Biochemist: The target is glucosamine 6-phosphate N-acetyltransferase from Saccharomycetaceae.

Its sequence is: MSLPDGFYIRRMEEGDLEQVTETLKVLTTVGTITPESFSKLIKYWNEATVWNDNEDKKIMQYNPMVIVDKRTETVAATGNIIIERKIIHELGLCGHIEDIAVNSKYQGQGLGKLLIDQLVTIGFDYGCYKIILDCDEKNVKFYEKCGFSNAGVEMQIRK

The starting minibinder is: SLLDEVEGMSDEEIFDRLREMYREEFEESFRSLLERFEEEGLNPDDPEDRERIEVRIERFKKSFEKILRERVEELQEEIRAR

Here is the predicted structure of the unmutated complex.
């Protein structure tokens, strides 16, 4: 599905710190992130690849994407898909969607679904045999509309 | 040490010194940004794409300057702690 007129998707970059931080606040506590530490994170993400025998196809381990409003170059949504090489499924690839947020000024326009659809496309284009995520119970119906099915529950230990 | 080198300098003098010291890192990161424009298929001859490129470059440059400004403040605090 194509993005609506007035929006495009691209990889997150160093210039996005302020707007990405603002967008992620709708999701959880972000804390203080210095421009230097953010720049190091972006550089690390741009260099991290997943082993692949097909030398013509590079697989990026981290795929942090933003949806941008073309008129203002404002980050309207952000999300990541992380690619994992596993033993199961004949050394298969699994995609992990993380940290989905839509800027509060842009909610209600279907950008969340568009972002998820784009991240799923990235994962399947890399050859993932499945793509997974975890969500609050209140968001289950939203992800079902994106084509996901409930596969179990998240378990955590906190420090 | 860098502290010895910059002690007594103004904020702007330290900033210019840091910009010179980090020039190669800036140029490498900037080249990477330009490569991403090409990978995205942005056409610099198209006015909409050109404006998008210019905004992203400006934001990249501002992000780098902010890093240097924070390093200036860190160095000044360390000098005062001596």
């Amino acid at each position: 599905m194509s993005l609506p007129d007035g929006f495009y998707i691209r990889r997150m970059e160093e210039g996005d710190l302020e707007q990405v931080t603002e967008t992620l606040k709708v999701l959880t506590t972000v804390g203080t992130i210095t421009p230097e530490s953010f720049s190091k994170l972006i550089k690390y993400w741009n260099e991290a690849t997943v082993w692949n025998d097909n030398e013509d196809k590079k697989i990026m381990q981290y795929n942090p994407m933003v949806i941008v409003d073309k008129r203002t170059e404002t980050v309207a949504a952000t999300g990541n898909i992380i690619i994992e090489r596993k033993i199961i499924h004949e050394l298969g690839l699994c995609g992990h969607i993380e940290d989905i947020a839509v800027n509060s000024k842009y909610q209600g326009q279907g950008l969340g679904k568009l972002l998820i659809d784009q991240l799923v496309t990235i994962g399947f284009d890399y050859g993932c045999y499945k793509i997974i995520l975890d969500c609050d119970e209140k968001n289950v119906k939203f992800y079902e509309k994106c084509g996901f099915s409930n596969a179990g529950v998240e378990m955590q230990i906190r420090k | 040490s860098l502290l010895d080198e910059v002690e007594g300098m103004s904020d702007e003098e330290i900033f210019d010194r840091l910009r010179e010291m980090y020039r190669e890192e800036f140029e490498e990161s900037f080249r990477s940004l330009l490569e991403r424009f090409e990978e995205e298929g942005l056409n610099p001859d198209d006015p909409e794409d050109r404006e998008r490129i210019e905004v992203r470059i400006e934001r990249f440059k501002k992000s780098f300057e902010k890093i240097l400004r924070e390093r200036v403040e860190e160095l000044q605090e360390e000098i005062r702690a001596r």

Structural biologist: All structures and changes in binding here are computed predictions, not laboratory measurements.

Biochemist: The first mutant changes the binder's serine 63 to leucine, lysine 66 to alanine and glutamate 70 to histidine, all in helix 3. Ser63 grazes the target's Glu14, Gly15 and Pro35, and the other two rest on that proline. What happens?

Structural biologist: The combination is predicted to be advantageous and becomes the incumbent, the design that further mutations build on. Leu63 settles against the target's Glu14, Leu17 and Pro35, Ala66 stays on Pro35, and His70 brushes Thr34. The binder's Glu25 also gains a salt bridge to the target's Lys43. Leucine may cover a nonpolar patch better than serine, but no single mutation can be credited.

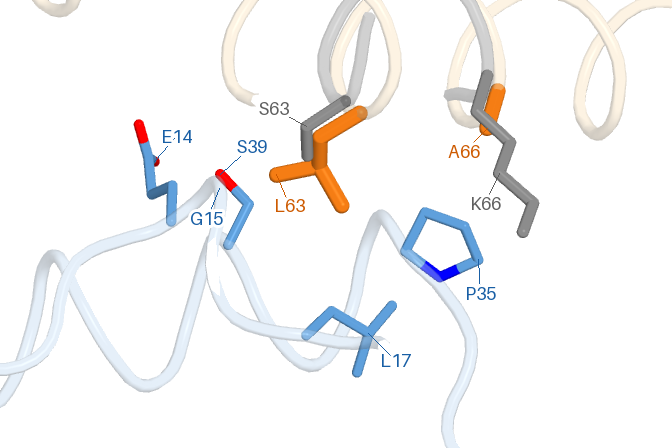
Serine 63 to leucine and lysine 66 to alanine, old side chains gray and new ones orange, with the target's Glu14, Leu17 and Pro35 in blue. In every panel, a dashed line is a polar contact in that particular model; the text goes by what most predictions agree on, which may be fewer bonds.

Biochemist: In helix 3, Arg56 forms a salt bridge with the target's Glu13 and lies against its Arg10, despite their shared charge. How does arginine 56 to glutamine fare?

Structural biologist: It is predicted to be severely damaging. The binder can no longer be placed reliably on the target. I infer that the salt bridge is worth more than any relief from repulsion.

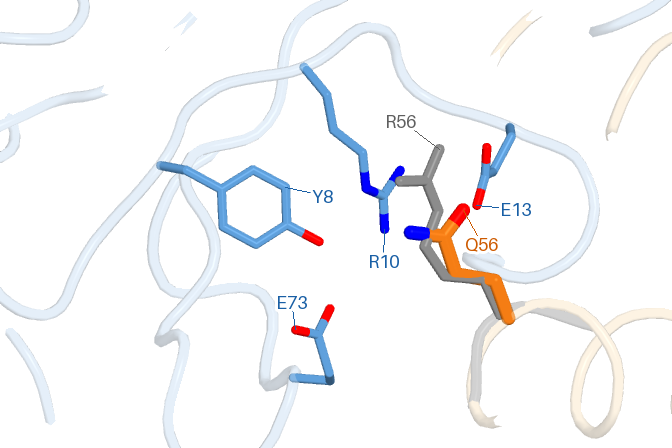
Arginine 56 to glutamine, overlaid on the earlier pose beside the target's Arg10 and Glu13.

Biochemist: What about glutamate 24 to proline, in helix 2? Glu24 makes no lasting contact with the target.

Structural biologist: That is predicted to be tolerated, with no real change, so the incumbent stays. Pro24 makes no lasting contact either. Proline often disturbs helices, but no cost shows here.

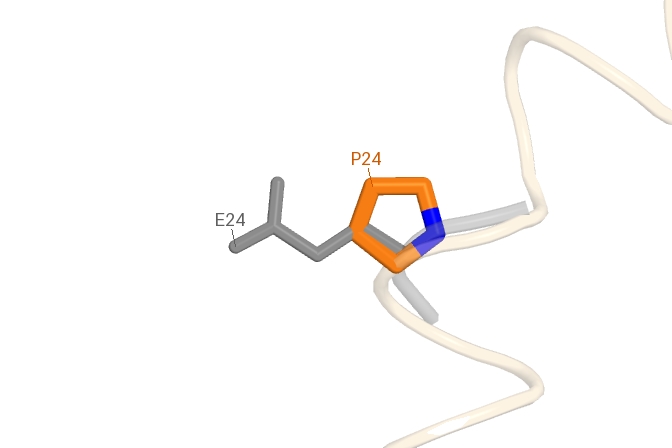
Glutamate 24 to proline, with no target residue near enough to draw.

Biochemist: Take glutamate 48 to lysine, phenylalanine 60 to valine and isoleucine 67 to methionine, all in helix 3. Glu48 has no steady partner, Phe60 rests on the target's Glu14, and Ile67 on its Pro35 and Glu36.

Structural biologist: Together they are predicted to be tolerated, without gain, and are not kept. Lys48 remains free, Val60 skims the target's Gly15, and Met67 retains only Glu36. The binder's Ala66 leaves the target's Pro35, while its own Ser29 and Arg36 gain hydrogen bonds to the target's Glu14 and Arg11 backbone, respectively. Gains and losses may cancel.

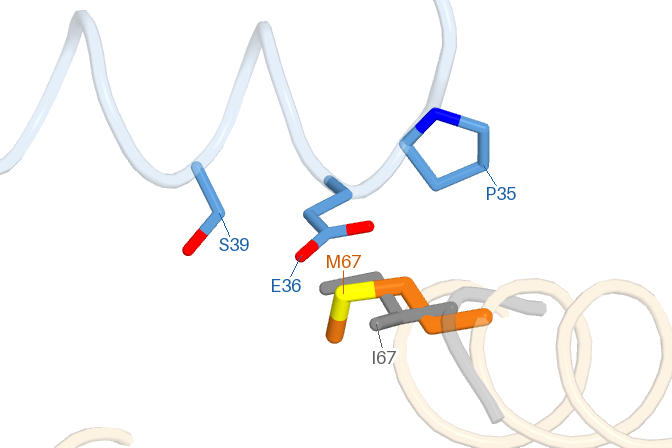
Isoleucine 67 to methionine beside the target's Pro35, Glu36 and Ser39.

Biochemist: And isoleucine 67 to valine alone, at that contact with the target's Pro35 and Glu36?

Structural biologist: This one is predicted to be damaging. Val67 still touches both, and the binder's Arg36 gains a salt bridge to the target's Glu14, so the contacts don't explain the loss. Perhaps the smaller side chain fills the space less well.

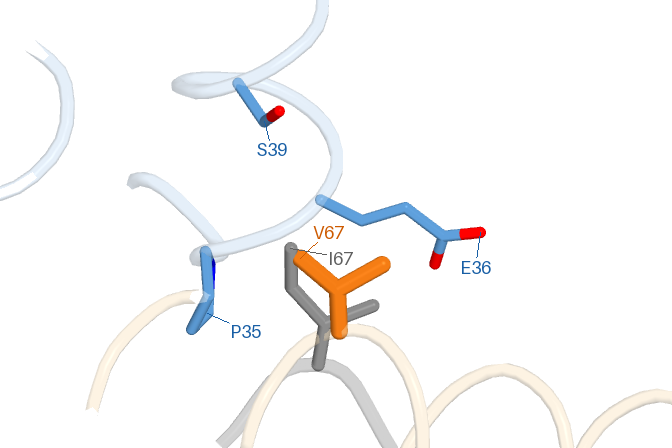
Isoleucine 67 to valine near the target's Pro35, Glu36 and Ser39.

Biochemist: Arg52, in helix 3, lies against the target's Tyr8 and forms a salt bridge with its Glu73, close to its positive Lys70. What does arginine 52 to tyrosine do?

Structural biologist: The mutation is predicted to be highly damaging, leaving no dependable bound arrangement. Tyrosine offers a surface for packing but no positive charge, so the lost salt bridge is a likely cause.

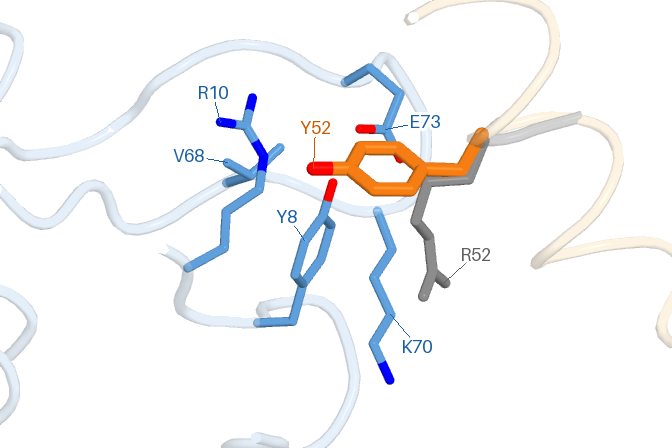
Arginine 52 to tyrosine, superimposed on the earlier pose with the target's Tyr8, Lys70 and Glu73.

Biochemist: Suppose we combine glutamate 40 to glutamine, arginine 52 to proline and arginine 59 to proline. Glu40, in helix 2, just reaches the target's Arg10. Arg52 holds the target's Tyr8 and Glu73, and Arg59, further along helix 3, touches Gly15 and Glu73, hydrogen bonding to the latter's backbone.

Structural biologist: That set is predicted to be very damaging, and no convincing complex emerges. Two prolines probably distort helix 3 while removing both arginines' contacts, though the individual effects can't be separated.

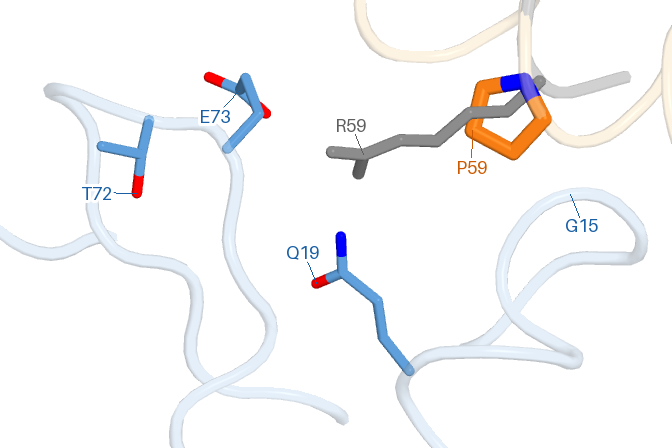
Arginine 59 to proline, laid over the earlier pose near the target's Gly15 and Glu73.

Biochemist: How about phenylalanine 60 to leucine, where the ring leans on the target's Glu14?

Structural biologist: It is predicted to be strongly advantageous, and this mutant becomes the incumbent. Leu60 leans on the same glutamate, while the binder's Tyr22 now packs against the target's Glu36 and hydrogen bonds to it. The binder's Glu25 also comes near that acidic residue. Leucine may fit better than the bulky ring and let helix 2 settle closer. Valine brought no such gain, though it came with other mutations.

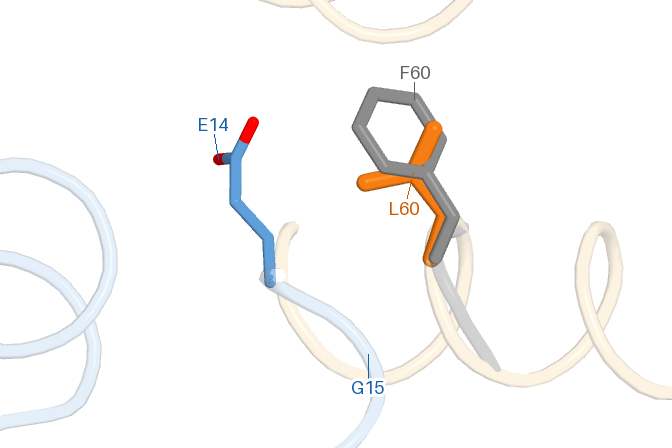
Phenylalanine 60 to leucine beside the target's Glu14 and Gly15.

Biochemist: What of arginine 56 to leucine, at the position that lies along the target's Arg10 and pairs with its Glu13?

Structural biologist: Leucine there is predicted to be severely damaging, with no trustworthy placement of the binder. Both a polar and a nonpolar neutral replacement have now fared badly, which suggests that arginine's charge and reach matter.

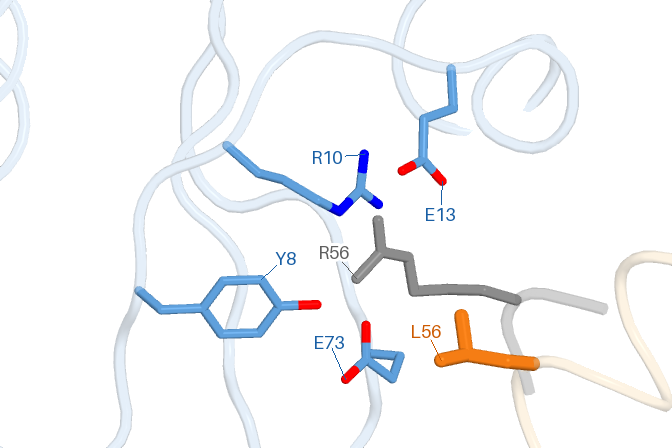
Arginine 56 to leucine with the target's Tyr8, Arg10, Glu13 and Glu73.

Biochemist: Glu25, in helix 2, has a salt bridge to the target's Lys43 but sits near its negative Glu36. What follows from glutamate 25 to tyrosine?

Structural biologist: The change is predicted to be advantageous and is carried forward. Tyr25 lies against the target's Ser39 and Lys43, hydrogen bonds to Ser39 and the backbone of Lys40, and uses its own backbone to bond with Lys43. The binder's Glu28 takes over the salt bridge. The gain plausibly comes from added packing and hydrogen bonding with less repulsion.

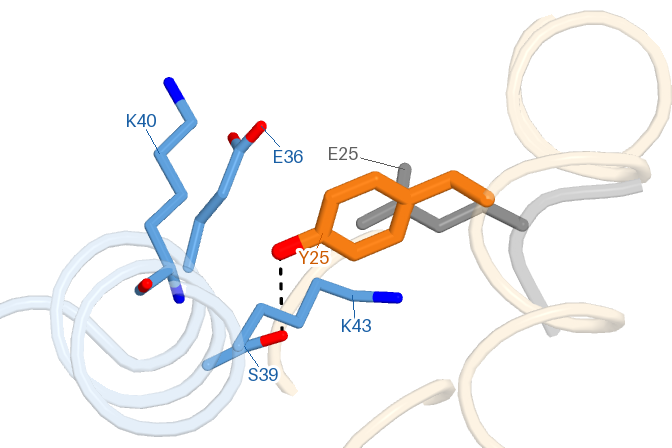
Glutamate 25 to tyrosine among the target's Glu36, Ser39, Lys40 and Lys43.

Biochemist: Val55, in helix 3, touches the target's Glu73. Does valine 55 to asparagine matter?

Structural biologist: It is predicted to be tolerated, about level with the incumbent, which stands. Asn55 keeps that contact, although the binder's Arg52 no longer packs against the same glutamate. The position seems to accept a small polar residue too.

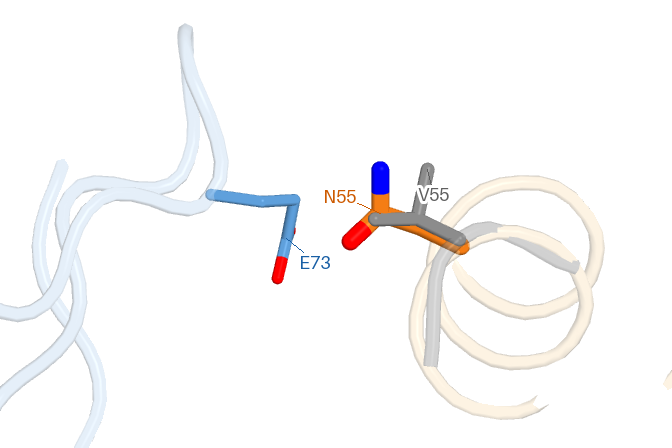
Valine 55 to asparagine next to the target's Glu73.

Biochemist: Consider tyrosine 22 to arginine, leucine 60 to tyrosine and isoleucine 67 to asparagine. Tyr22, in helix 2, hydrogen bonds to the target's Glu36, Leu60 meets its Glu14, and Ile67 covers its Pro35 and Glu36.

Structural biologist: The trio is predicted to be highly damaging, and the binder's position becomes uncertain. Restoring a ring at 60 and making 67 polar could both spoil the packing, as could losing Tyr22, but the blame can't be divided.

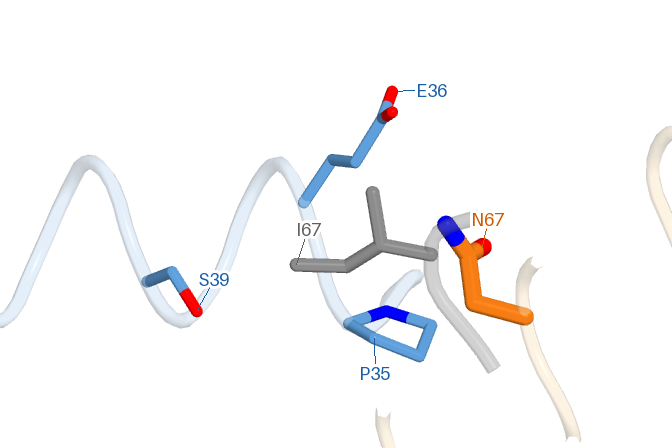
Isoleucine 67 to asparagine by the target's Pro35, Glu36 and Ser39.

Biochemist: And arginine 59 to threonine? Arg59 sits near the target's Arg10, contacts its Gly15 and Glu73, and hydrogen bonds to the Glu73 backbone.

Structural biologist: Threonine is predicted to be damaging. It keeps only the Gly15 contact, and the binder's Arg52 and Arg56 stop packing against the target's Glu73 and Arg10, respectively. It is probably too short to reach the backbone that arginine holds.

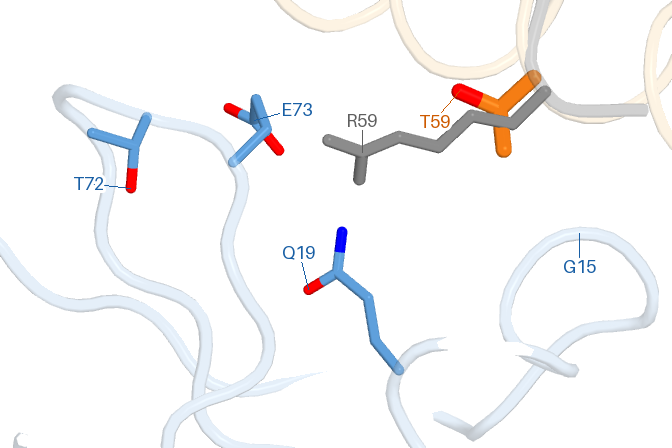
Arginine 59 to threonine with the target's Gly15, Gln19, Thr72 and Glu73.

Biochemist: Another mutant has leucine 60 to phenylalanine, leucine 63 to glutamate and alanine 66 to lysine. Leu60 touches the target's Glu14, Leu63 its Glu14, Leu17 and Pro35, and Ala66 its Pro35. What is the result?

Structural biologist: These are predicted to be very damaging together, with no reliable bound structure. Phenylalanine undoes an earlier large gain, and Glu63 would put a negative charge on a nonpolar patch beside the target's Glu14. Both may contribute, and the share of Lys66 is unknown.

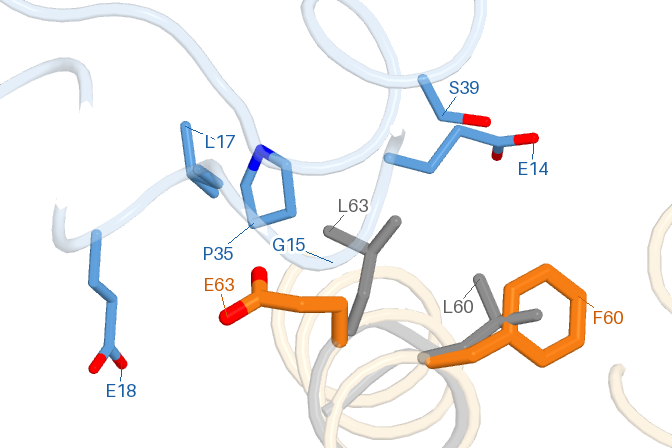
Leucine 63 to glutamate and leucine 60 to phenylalanine, overlaid on the earlier pose with the target's Glu14, Leu17 and Pro35.

Biochemist: Lys62, in helix 3, has no consistent contact with the target. What about lysine 62 to arginine?

Structural biologist: The swap is predicted to be tolerated but neutral, and is not adopted. Arg62 finds no regular partner either, as might be expected when the charge is conserved outside the main contacts.

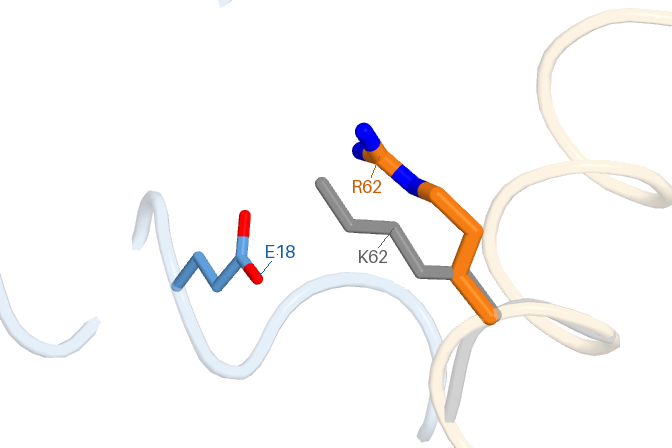
Lysine 62 to arginine with the target's Glu18.

Biochemist: How does arginine 59 to lysine compare, given arginine's contacts with the target's Gly15 and Glu73?

Structural biologist: Lysine is predicted to be tolerated, making little difference, so the incumbent keeps arginine. Lys59 preserves both contacts and the backbone hydrogen bond, and adds a bond to the target's Gln19. The binder's Tyr25 loses its bond to the target's Lys40. Set against threonine, this suggests that a long, positive hydrogen bond donor is what suits position 59.

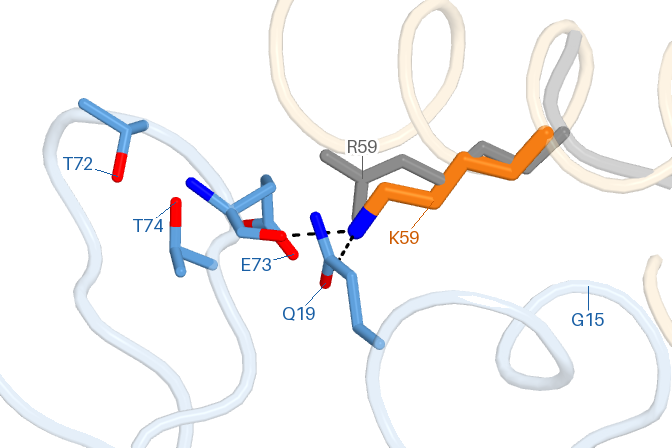
Arginine 59 to lysine near the target's Gly15, Gln19 and Glu73.

Biochemist: Now take tyrosine 25 to glutamate, glutamate 48 to aspartate and histidine 70 to threonine. In the incumbent, Tyr25 engages the target's Ser39, Lys40 and Lys43, Glu48 grazes its Lys70, and His70 rests on its Thr34 and Pro35.

Structural biologist: This combination is predicted to be damaging. Glu25 pairs with the target's Lys43 but is again near its Glu36, Asp48 has no stable partner, and Thr70 only brushes the target's Pro35. The binder also loses Tyr22's packing and Glu28's salt bridge. Reversing the favorable tyrosine mutation probably explains some of the loss.

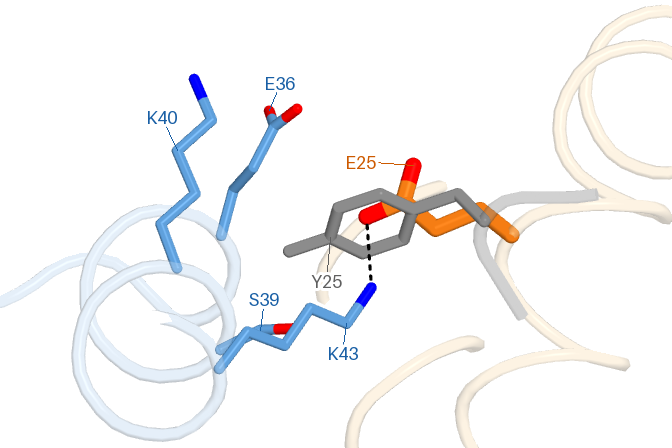
Tyrosine 25 to glutamate among the target's Glu36, Ser39, Lys40 and Lys43.

Biochemist: What does glutamate 48 to aspartate do alone, given that faint contact with the target's Lys70?

Structural biologist: By itself it is predicted to be tolerated, with essentially no effect, and the incumbent remains. The shorter Asp48 loses the contact, apparently at no cost. That points to binder position 25, 70 or both as the source of the previous mutant's loss.

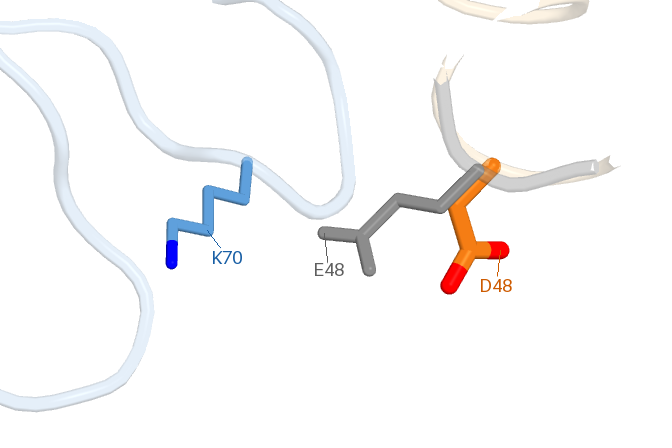
Glutamate 48 to aspartate near the target's Lys70.

Biochemist: Which design comes out best overall?

Structural biologist: It carries glutamate 25 to tyrosine, phenylalanine 60 to leucine, serine 63 to leucine, lysine 66 to alanine and glutamate 70 to histidine. Together these are predicted to be strongly advantageous over the start, and the interface is modelled with confidence.

Its sequence is: SLLDEVEGMSDEEIFDRLREMYREYFEESFRSLLERFEEEGLNPDDPEDRERIEVRIERLKKLFEAILRHRVEELQEEIRAR

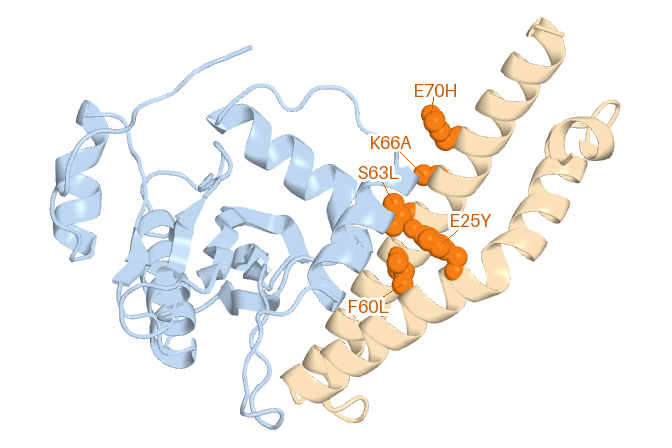
The whole final complex, with the target pale blue, the binder pale orange and side chains that differ from the start as orange spheres.

Biochemist: So what does this target want from a binder?

Structural biologist: The predictions favor long, positive side chains along one stretch of helix 3: Arg52 pairing with the target's Glu73, Arg56 with its Glu13, and arginine or lysine at 59 reaching the Glu73 backbone. Further along, they favor nonpolar packing, with Leu60 against the target's Glu14 and Ile67 over its Pro35 and Glu36. Leu63 covers the target's Leu17 and Pro35, supported by the binder's Ala66 and His70, though these three are favored only as a group. On helix 2, they favor tyrosines that both pack and hydrogen bond, Tyr25 at the target's Ser39 and Lys43 and probably Tyr22 at its Glu36.

They argue against neutral replacements for those arginines, an aromatic ring at 60, and valine at 67. Combined mutants also cast doubt on prolines within helix 3, a negative charge at 63 and asparagine at 67. Binder positions 24, 48, 55 and 62 accept the substitutions tried, with no predicted gain in binding.